Minibinder substitutions against the Toxoplasma gondii activator of Hsp90 ATPase 1 family protein

Target sequence: MATQICVEELFAVPAHVLYEAFLDPHQMMRVGLGAPAEIDPKVGGRFSWFNKSIEGEITALTPNKEIQEKWRFAEWEPMVYSDVKMKFDAEESDTTRLTIEQSGIPLTDKFGNGNCDVRVREGWRQHILDRFEKVLGYPRQK

Starting minibinder, 70 residues: MEEEIELSEEEEKVYKEIKKLAKKYAKKKGIHINSSQYEMIFPSDDEEAKLAAKFLAENGLKDWYKEYLE

Predicted complex (target, then binder):
């Protein structure tokens, strides 16, 4: 059994800025407040974030428009990955709507703890996207 | 002990405050201290936690992050 989530934010920056930030190990490290991050920014390339607490593989890239990934928290059962689709929709006034859809989130981690979907959603909103604004300096709009 | 990160007096205060607040926040949210979710909040490894505290202090982010955890 698996769950899914969807998170959406509007940033007052061009699409390429957001797209590139998700593929740039330096920006990923800053979002992680100094935690090591690595990424090979090509289809089939692997990544890790927050000192390997998140890891996965890039499965599709459409420059400045879409990134797809296999994505997991490290304490999920071995080989269990969710599927992430990030869409970057350019809008007027150099703004971009970022939509993150994630499916295949397990019900429990390998220790039996539930609410993995809630933890993933909170991770995106509170520990990644909030930091895009506060740490990377990408202003959000309503 | 030999590999401990040296922190200034101010950085040491940031480290101690954020570590305490992160644990309280995780308990309130039902986030297990050894989980990947907790690692996104504040590293559970002492050396990594000191580096995170130094990062927050050096970038002028300590007050913002303390408010977030409260």
């Amino acid at each position: 059994m698996a769950t899914q989530i969807c998170v959406e934010e509007l940033f007052a920056v061009p699409a390429h800025v957001l797209y590139e930030a998700f593929l740039d190990p330096h920006q990923m490290m800053r979002v992680g407040l100094g935690a090591p991050a690595e990424i090979d920014p090509k289809v089939g390339g692997r990544f890790s974030w927050f000192n390997k607490s998140i890891e996965g593989e890039i499965t599709a890239l459409t420059p400045n428009k879409e990134i797809q990934e296999k994505w997991r928290f490290a304490e999920w059962e071995p080989m269990v990955y969710s599927d992430v689709k990030m869409k970057f929709d350019a809008e007027e006034s150099d703004t971009t709507r970022l939509t993150i859809e994630q499916s295949g989130i397990p019900l429990t981690d390998k220790f039996g703890n539930g609410n993995c979907d809630v933890r993933v959603r909170e991770g995106w909103r509170q520990h990644i996207l909030d930091r895009f604004e506060k740490v990377l300096g990408y202003p959000r709009q309503k | 002990m030999e590999e401990e990160i040296e922190l200034s007096e101010e950085e040491e205060k940031v480290y101690k405050e954020i570590k305490k607040l992160a644990k309280k926040y995780a308990k309130k949210k039902g986030i297990h201290i050894n989980s990947s979710q907790y690692e996104m909040i504040f590293p559970s490894d002492d050396e990594e936690a000191k580096l995170a505290a130094k990062f927050l202090a050096e970038n002028g982010l300590k007050d913002w992050y303390k408010e977030y955890l409260e």

The site on the target combined a helical stretch from R119 to V135, a patch around L33 and P36, and strand and loop residues including F50, I54, F73 and E75. The binder faced it mainly with its second, third and fourth helices. All structures and binding changes here were computed, with nothing measured in the lab. Each candidate carried one substitution in the template, meaning the best binder design up to that point.

Q37E sent computed binding sharply up. In the binder's second helix, Q37 had simply rested against target R119. Glutamate kept that contact, formed a salt bridge with the arginine, and also touched and hydrogen-bonded to target H127. A negative charge on a side chain of the same length probably suited both neighbours. This candidate became the template.

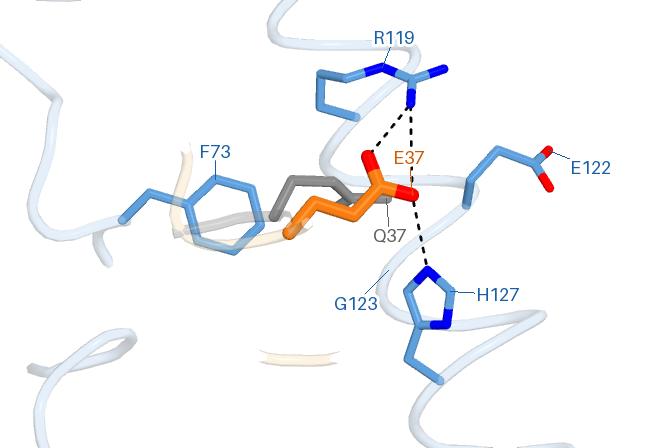
Q37E near target R119 and H127, with the old side chain in gray, the new one in orange and target residues in blue. Only one of the repeated predictions is pictured each time, with dashes for its possible hydrogen bonds; the text goes by what most predictions agree on, which may be fewer bonds.

E48L was expected to enhance affinity and was carried forward too. The third-helix glutamate had hydrogen-bonded to target N51, whereas leucine lay against both N51 and P36 of the target. Binder L51 also gained contact with target G34. A nonpolar side chain seemed to fit these loops well enough to outweigh the lost hydrogen bond.

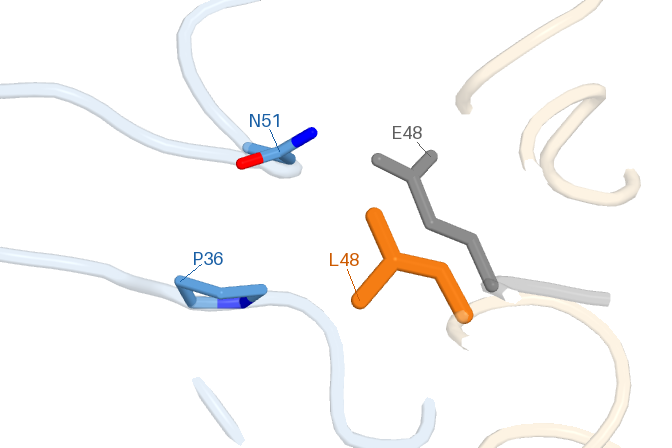
E48L with target P36 and N51.

With S36A, the design was far less likely to bind, by the model. This second-helix serine had nestled against target S53 and F73, hydrogen-bonding to the backbone of target S53 and A74, and to target E75 through both its side chain and its backbone. The variant could not be placed reliably on the target, plausibly because alanine lacks the hydroxyl at the centre of that network. S36 stayed.

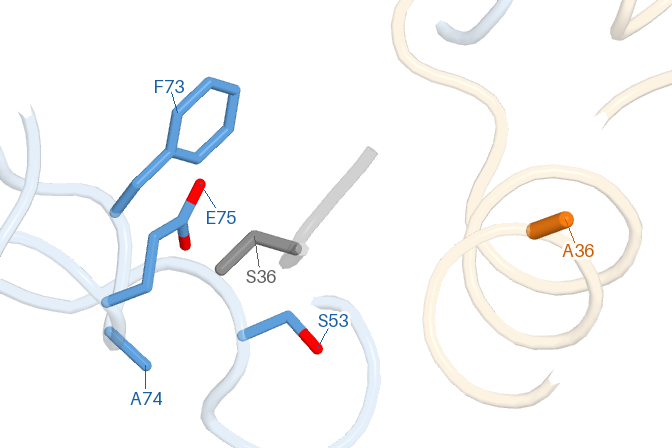
S36A overlaid on the earlier design's pose, with target S53, F73, A74 and E75.

Computed binding fell steeply with E37D, and the template kept its glutamate. The model gave no dependable arrangement of the complex. Aspartate carries the same charge but is one carbon shorter, which suggested that reach mattered for the salt bridge to target R119 and the hydrogen bond to target H127.

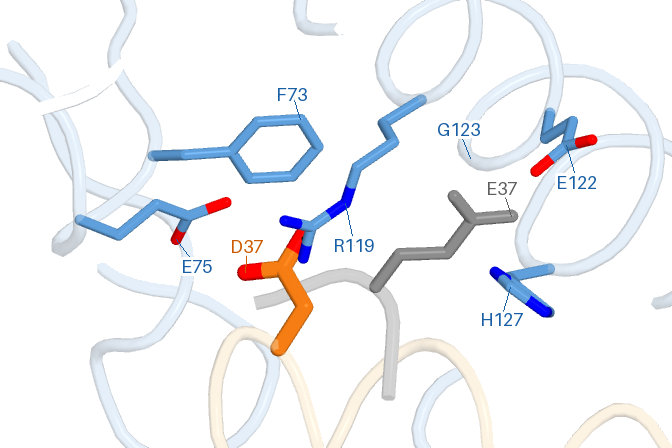
E37D among target residues including R119, E122 and H127.

M40I was expected to reduce affinity greatly and was dropped. From the second helix, methionine had extended into a largely hydrophobic pocket formed by target F50, I54, F73, G123, H127 and I128, while its backbone hydrogen-bonded to target R131. How the variant would sit was uncertain. Isoleucine, shorter and branched near the backbone, probably could not follow the flexible methionine into this space.

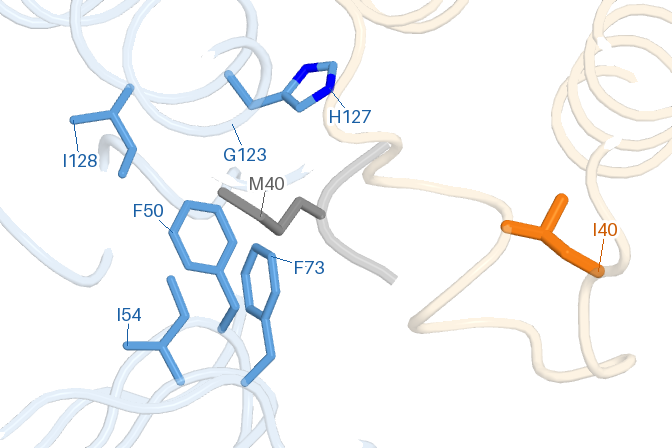
M40I superimposed on the earlier design's pose, with target F50, I54, F73, G123, H127 and I128.

S35K made the design less likely to bind, by the model, so serine remained. Both residues at this loop position only grazed target E75, and lysine formed no salt bridge. Elsewhere, binder H32 lost its contact and hydrogen bond with target N113, binder N34 moved from target F111 to E75, and binder E37 came close to the like charge of target E122. These shifts may have cost more than a new hydrogen bond from binder E39 to target S53 returned.

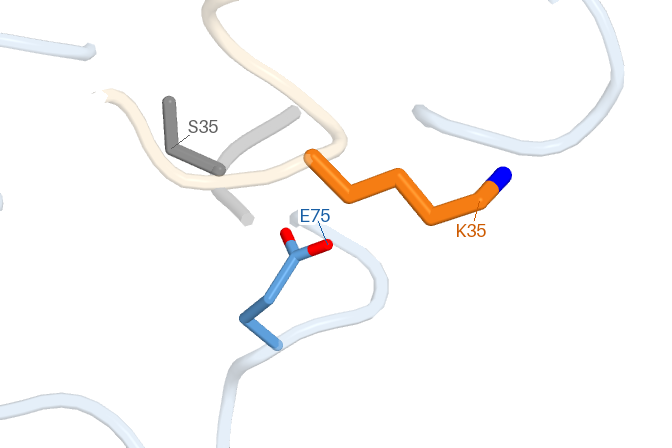
S35K beside target E75.

I41F brought computed binding far down and was not kept. Phenylalanine touched target H127 from the second helix, just as isoleucine had. However, binder E37 lost its hydrogen bond to that histidine, and binder H32 and N34 no longer leaned on target N113 and F111, respectively. The bulky ring may have disturbed the seating of the helix and the loop before it.

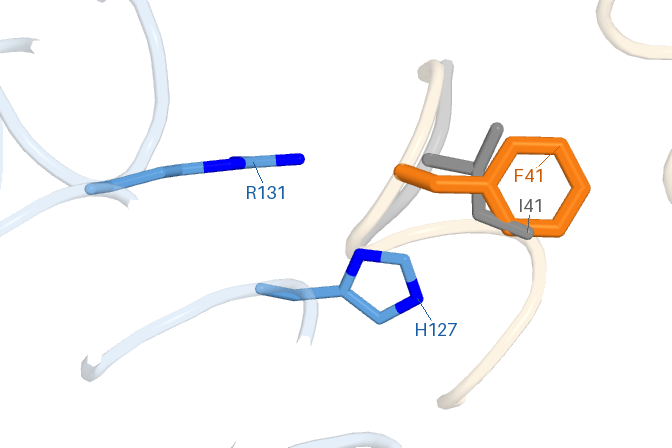
I41F with target H127 and R131.

A large reduction in affinity was expected from E37W, leaving the template unchanged. Tryptophan still lay against target R119, but the salt bridge and the interactions with target H127 disappeared, as did the binder loop's contacts with target F111 and N113. New contacts from binder F55 to target G34 and binder W64 to target L33 apparently did not compensate. Together with glutamine and aspartate, this pointed to a need for both charge and length at position 37.

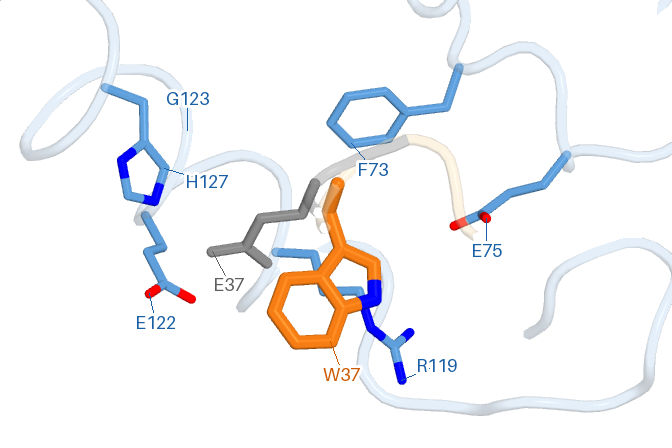
E37W among target residues including R119, G123 and H127.

Computed binding went down with F55S, which was set aside. The third-helix phenylalanine had covered target R30, L33 and V135, while serine scarcely reached L33. Binder W64 also lost touch with target V135, although binder I31 gained contact with target R119. Poorer coverage of the hydrophobic patch was the likely cause.

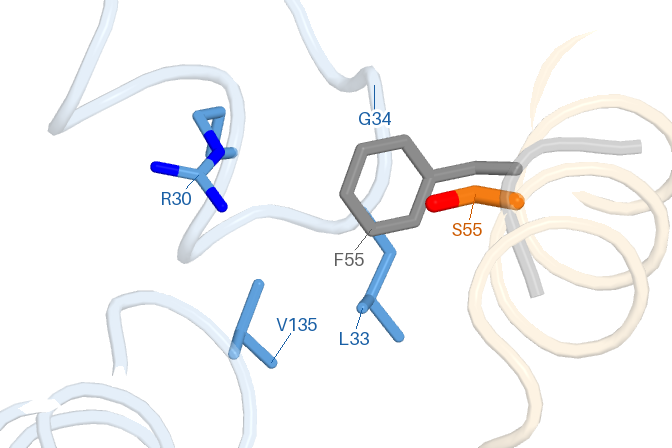
F55S with target R30, L33, G34 and V135.

By the model, W64Y left the design much less likely to bind, and tryptophan was retained. In the fourth helix, W64 had spanned target R131, K134 and V135. Tyrosine kept only K134 of these and added a hydrogen bond to target D130, while the binder loop again lost target F111 and N113. The broad indole surface appeared more valuable than the added polar bond.

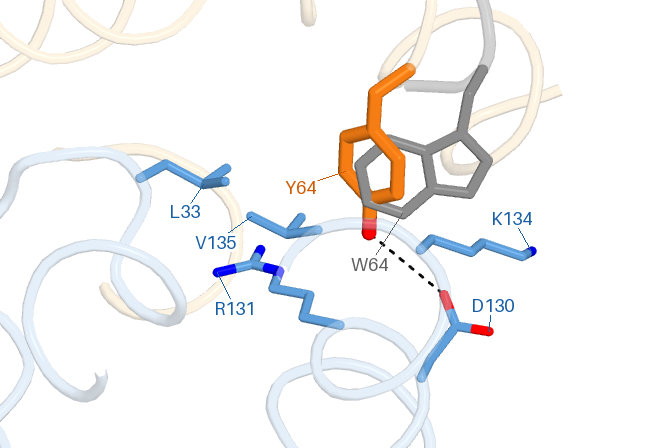
W64Y with target L33, D130, R131, K134 and V135.

L61I lowered computed binding drastically and was discarded. Leucine in the fourth helix had rested on target V135, and the variant yielded no trustworthy placement. Moving the side-chain branch toward the backbone could have upset local packing or the helix, but the contacts alone did not explain so large a drop.

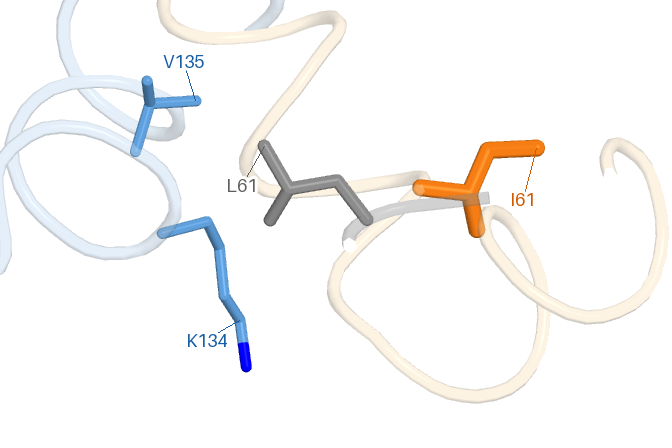
L61I overlaid on the earlier design's pose, with target K134 and V135.

Y68K made the design more likely to bind, by the model. Near the end of the fourth helix, tyrosine had lain against target Q126 and H127, hydrogen-bonding to the Q126 backbone and to H127. Lysine gave up H127 but kept the backbone bond, added a hydrogen bond to the Q126 side chain and formed a salt bridge with target D130. A flexible, positively charged side chain probably matched this polar spot better. K68 joined E37 and L48 in the template.

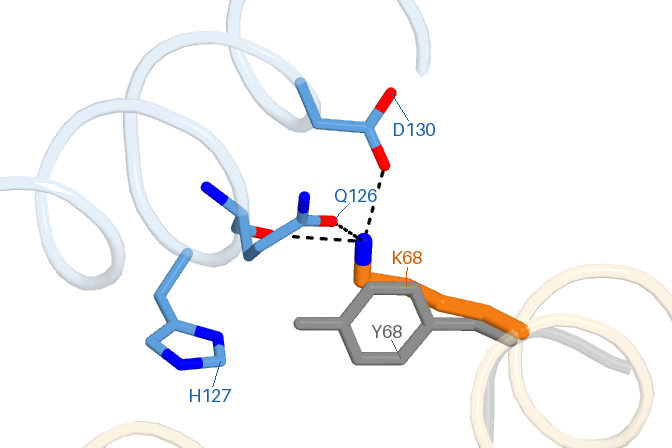
Y68K with target Q126, H127 and D130.

Y65K was expected to reduce affinity severely and was not adopted. One helical turn before position 68, this tyrosine had contacted target L33 and hydrogen-bonded to target R131. The lysine variant's position on the target remained unresolved. Losing the ring and bringing a positive charge near the arginine could both have contributed.

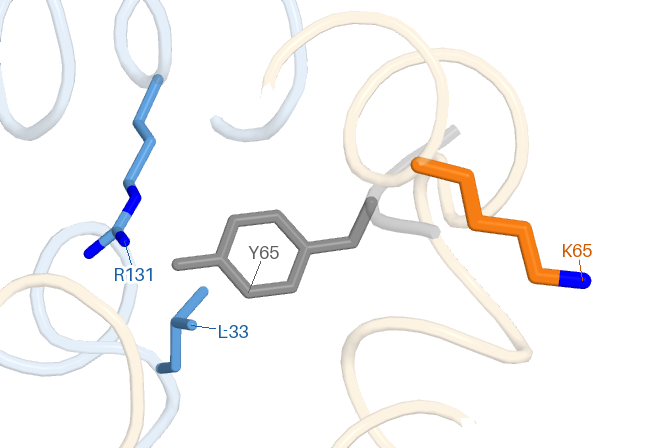
Y65K beside target L33 and R131.

Computed binding also dropped a long way with Y65S, so Y65 stayed. Serine made no consistent contact with the target, and binder L48, L51 and W64 lost their contacts with target P36, G34 and V135, respectively. Since a neutral residue also fared badly, charge repulsion could not explain both results. The tyrosine ring probably served to cover target L33 and to hold the hydroxyl within reach of target R131.

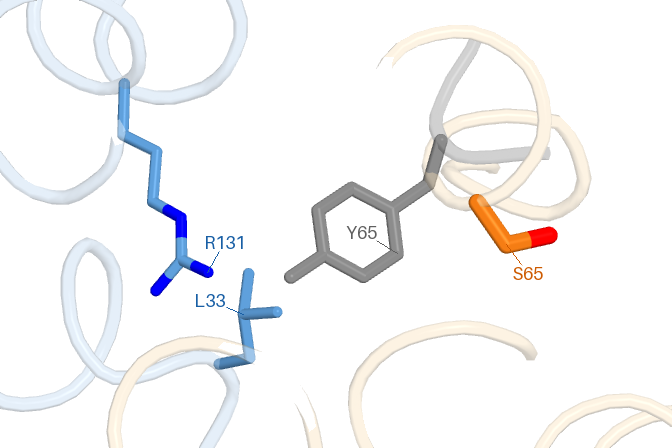
Y65S beside target L33 and R131.

L51Q left computed binding about the same, and the template kept leucine. Glutamine preserved the third helix's contact with target G34 and added a hydrogen bond to its backbone. That bond may only have repaid the cost of taking a polar amide away from water.

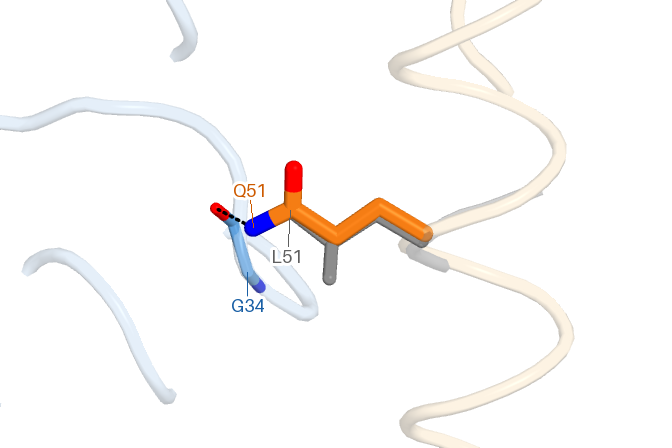
L51Q next to target G34.

With I41M, the design was about as likely to bind as before, by the model, and the substitution was not carried forward. Methionine touched target H127 as isoleucine had. The backbone of binder K29 gained a hydrogen bond to target R119, while binder L48 lost contact with target P36. A flexible chain seemed to be accommodated where the rigid phenylalanine ring had not been.

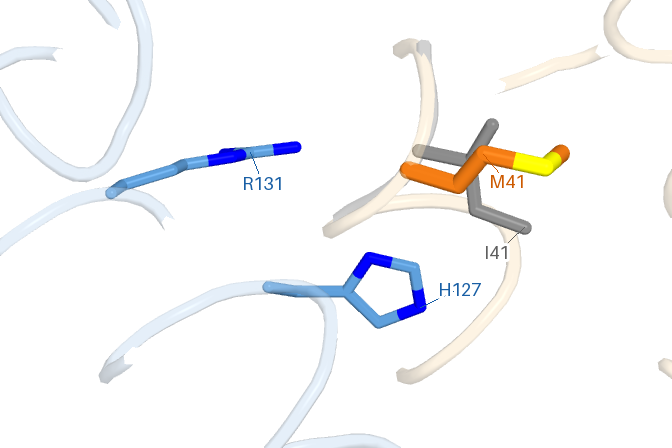
I41M with target H127 and R131.

The best design overall combined Q37E, E48L and Y68K. Its computed binding was far above that of the starting design, and its interface was predicted with confidence.

Final sequence: MEEEIELSEEEEKVYKEIKKLAKKYAKKKGIHINSSEYEMIFPSDDELAKLAAKFLAENGLKDWYKEKLE

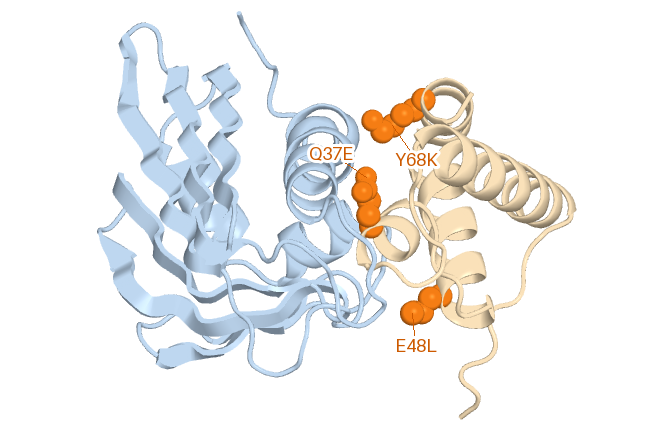
The whole final complex, with the target in pale blue, the binder in pale orange and the side chains changed by Q37E, E48L and Y68K as orange spheres.

The predictions favored a closely fitted second helix on the binder: serine at 36 to hydrogen-bond with target S53, A74 and E75, glutamate at 37 to reach target R119 and H127, and methionine at 40 for the pocket around target F50 and F73. They also favored covering the target's L33 and V135 patch with binder F55, L61, W64 and Y65. Around these anchors, leucine at 48 suited target P36 and N51, and lysine at 68 suited target Q126 and D130. Binder position 41 accepted isoleucine or methionine, and position 51 leucine or glutamine.

The predictions argued against removing the hydroxyl at binder position 36, shortening or neutralizing the acid at 37, placing isoleucine at 40 or 61, and trading the aromatics at 55, 64 or 65 for smaller residues. Lysine at 35 and phenylalanine at 41 were also disfavored. Several poorer candidates lost contacts between binder H32 and N34 and target N113 and F111, so that loop's fit seemed worth preserving, although neither binder residue was substituted directly.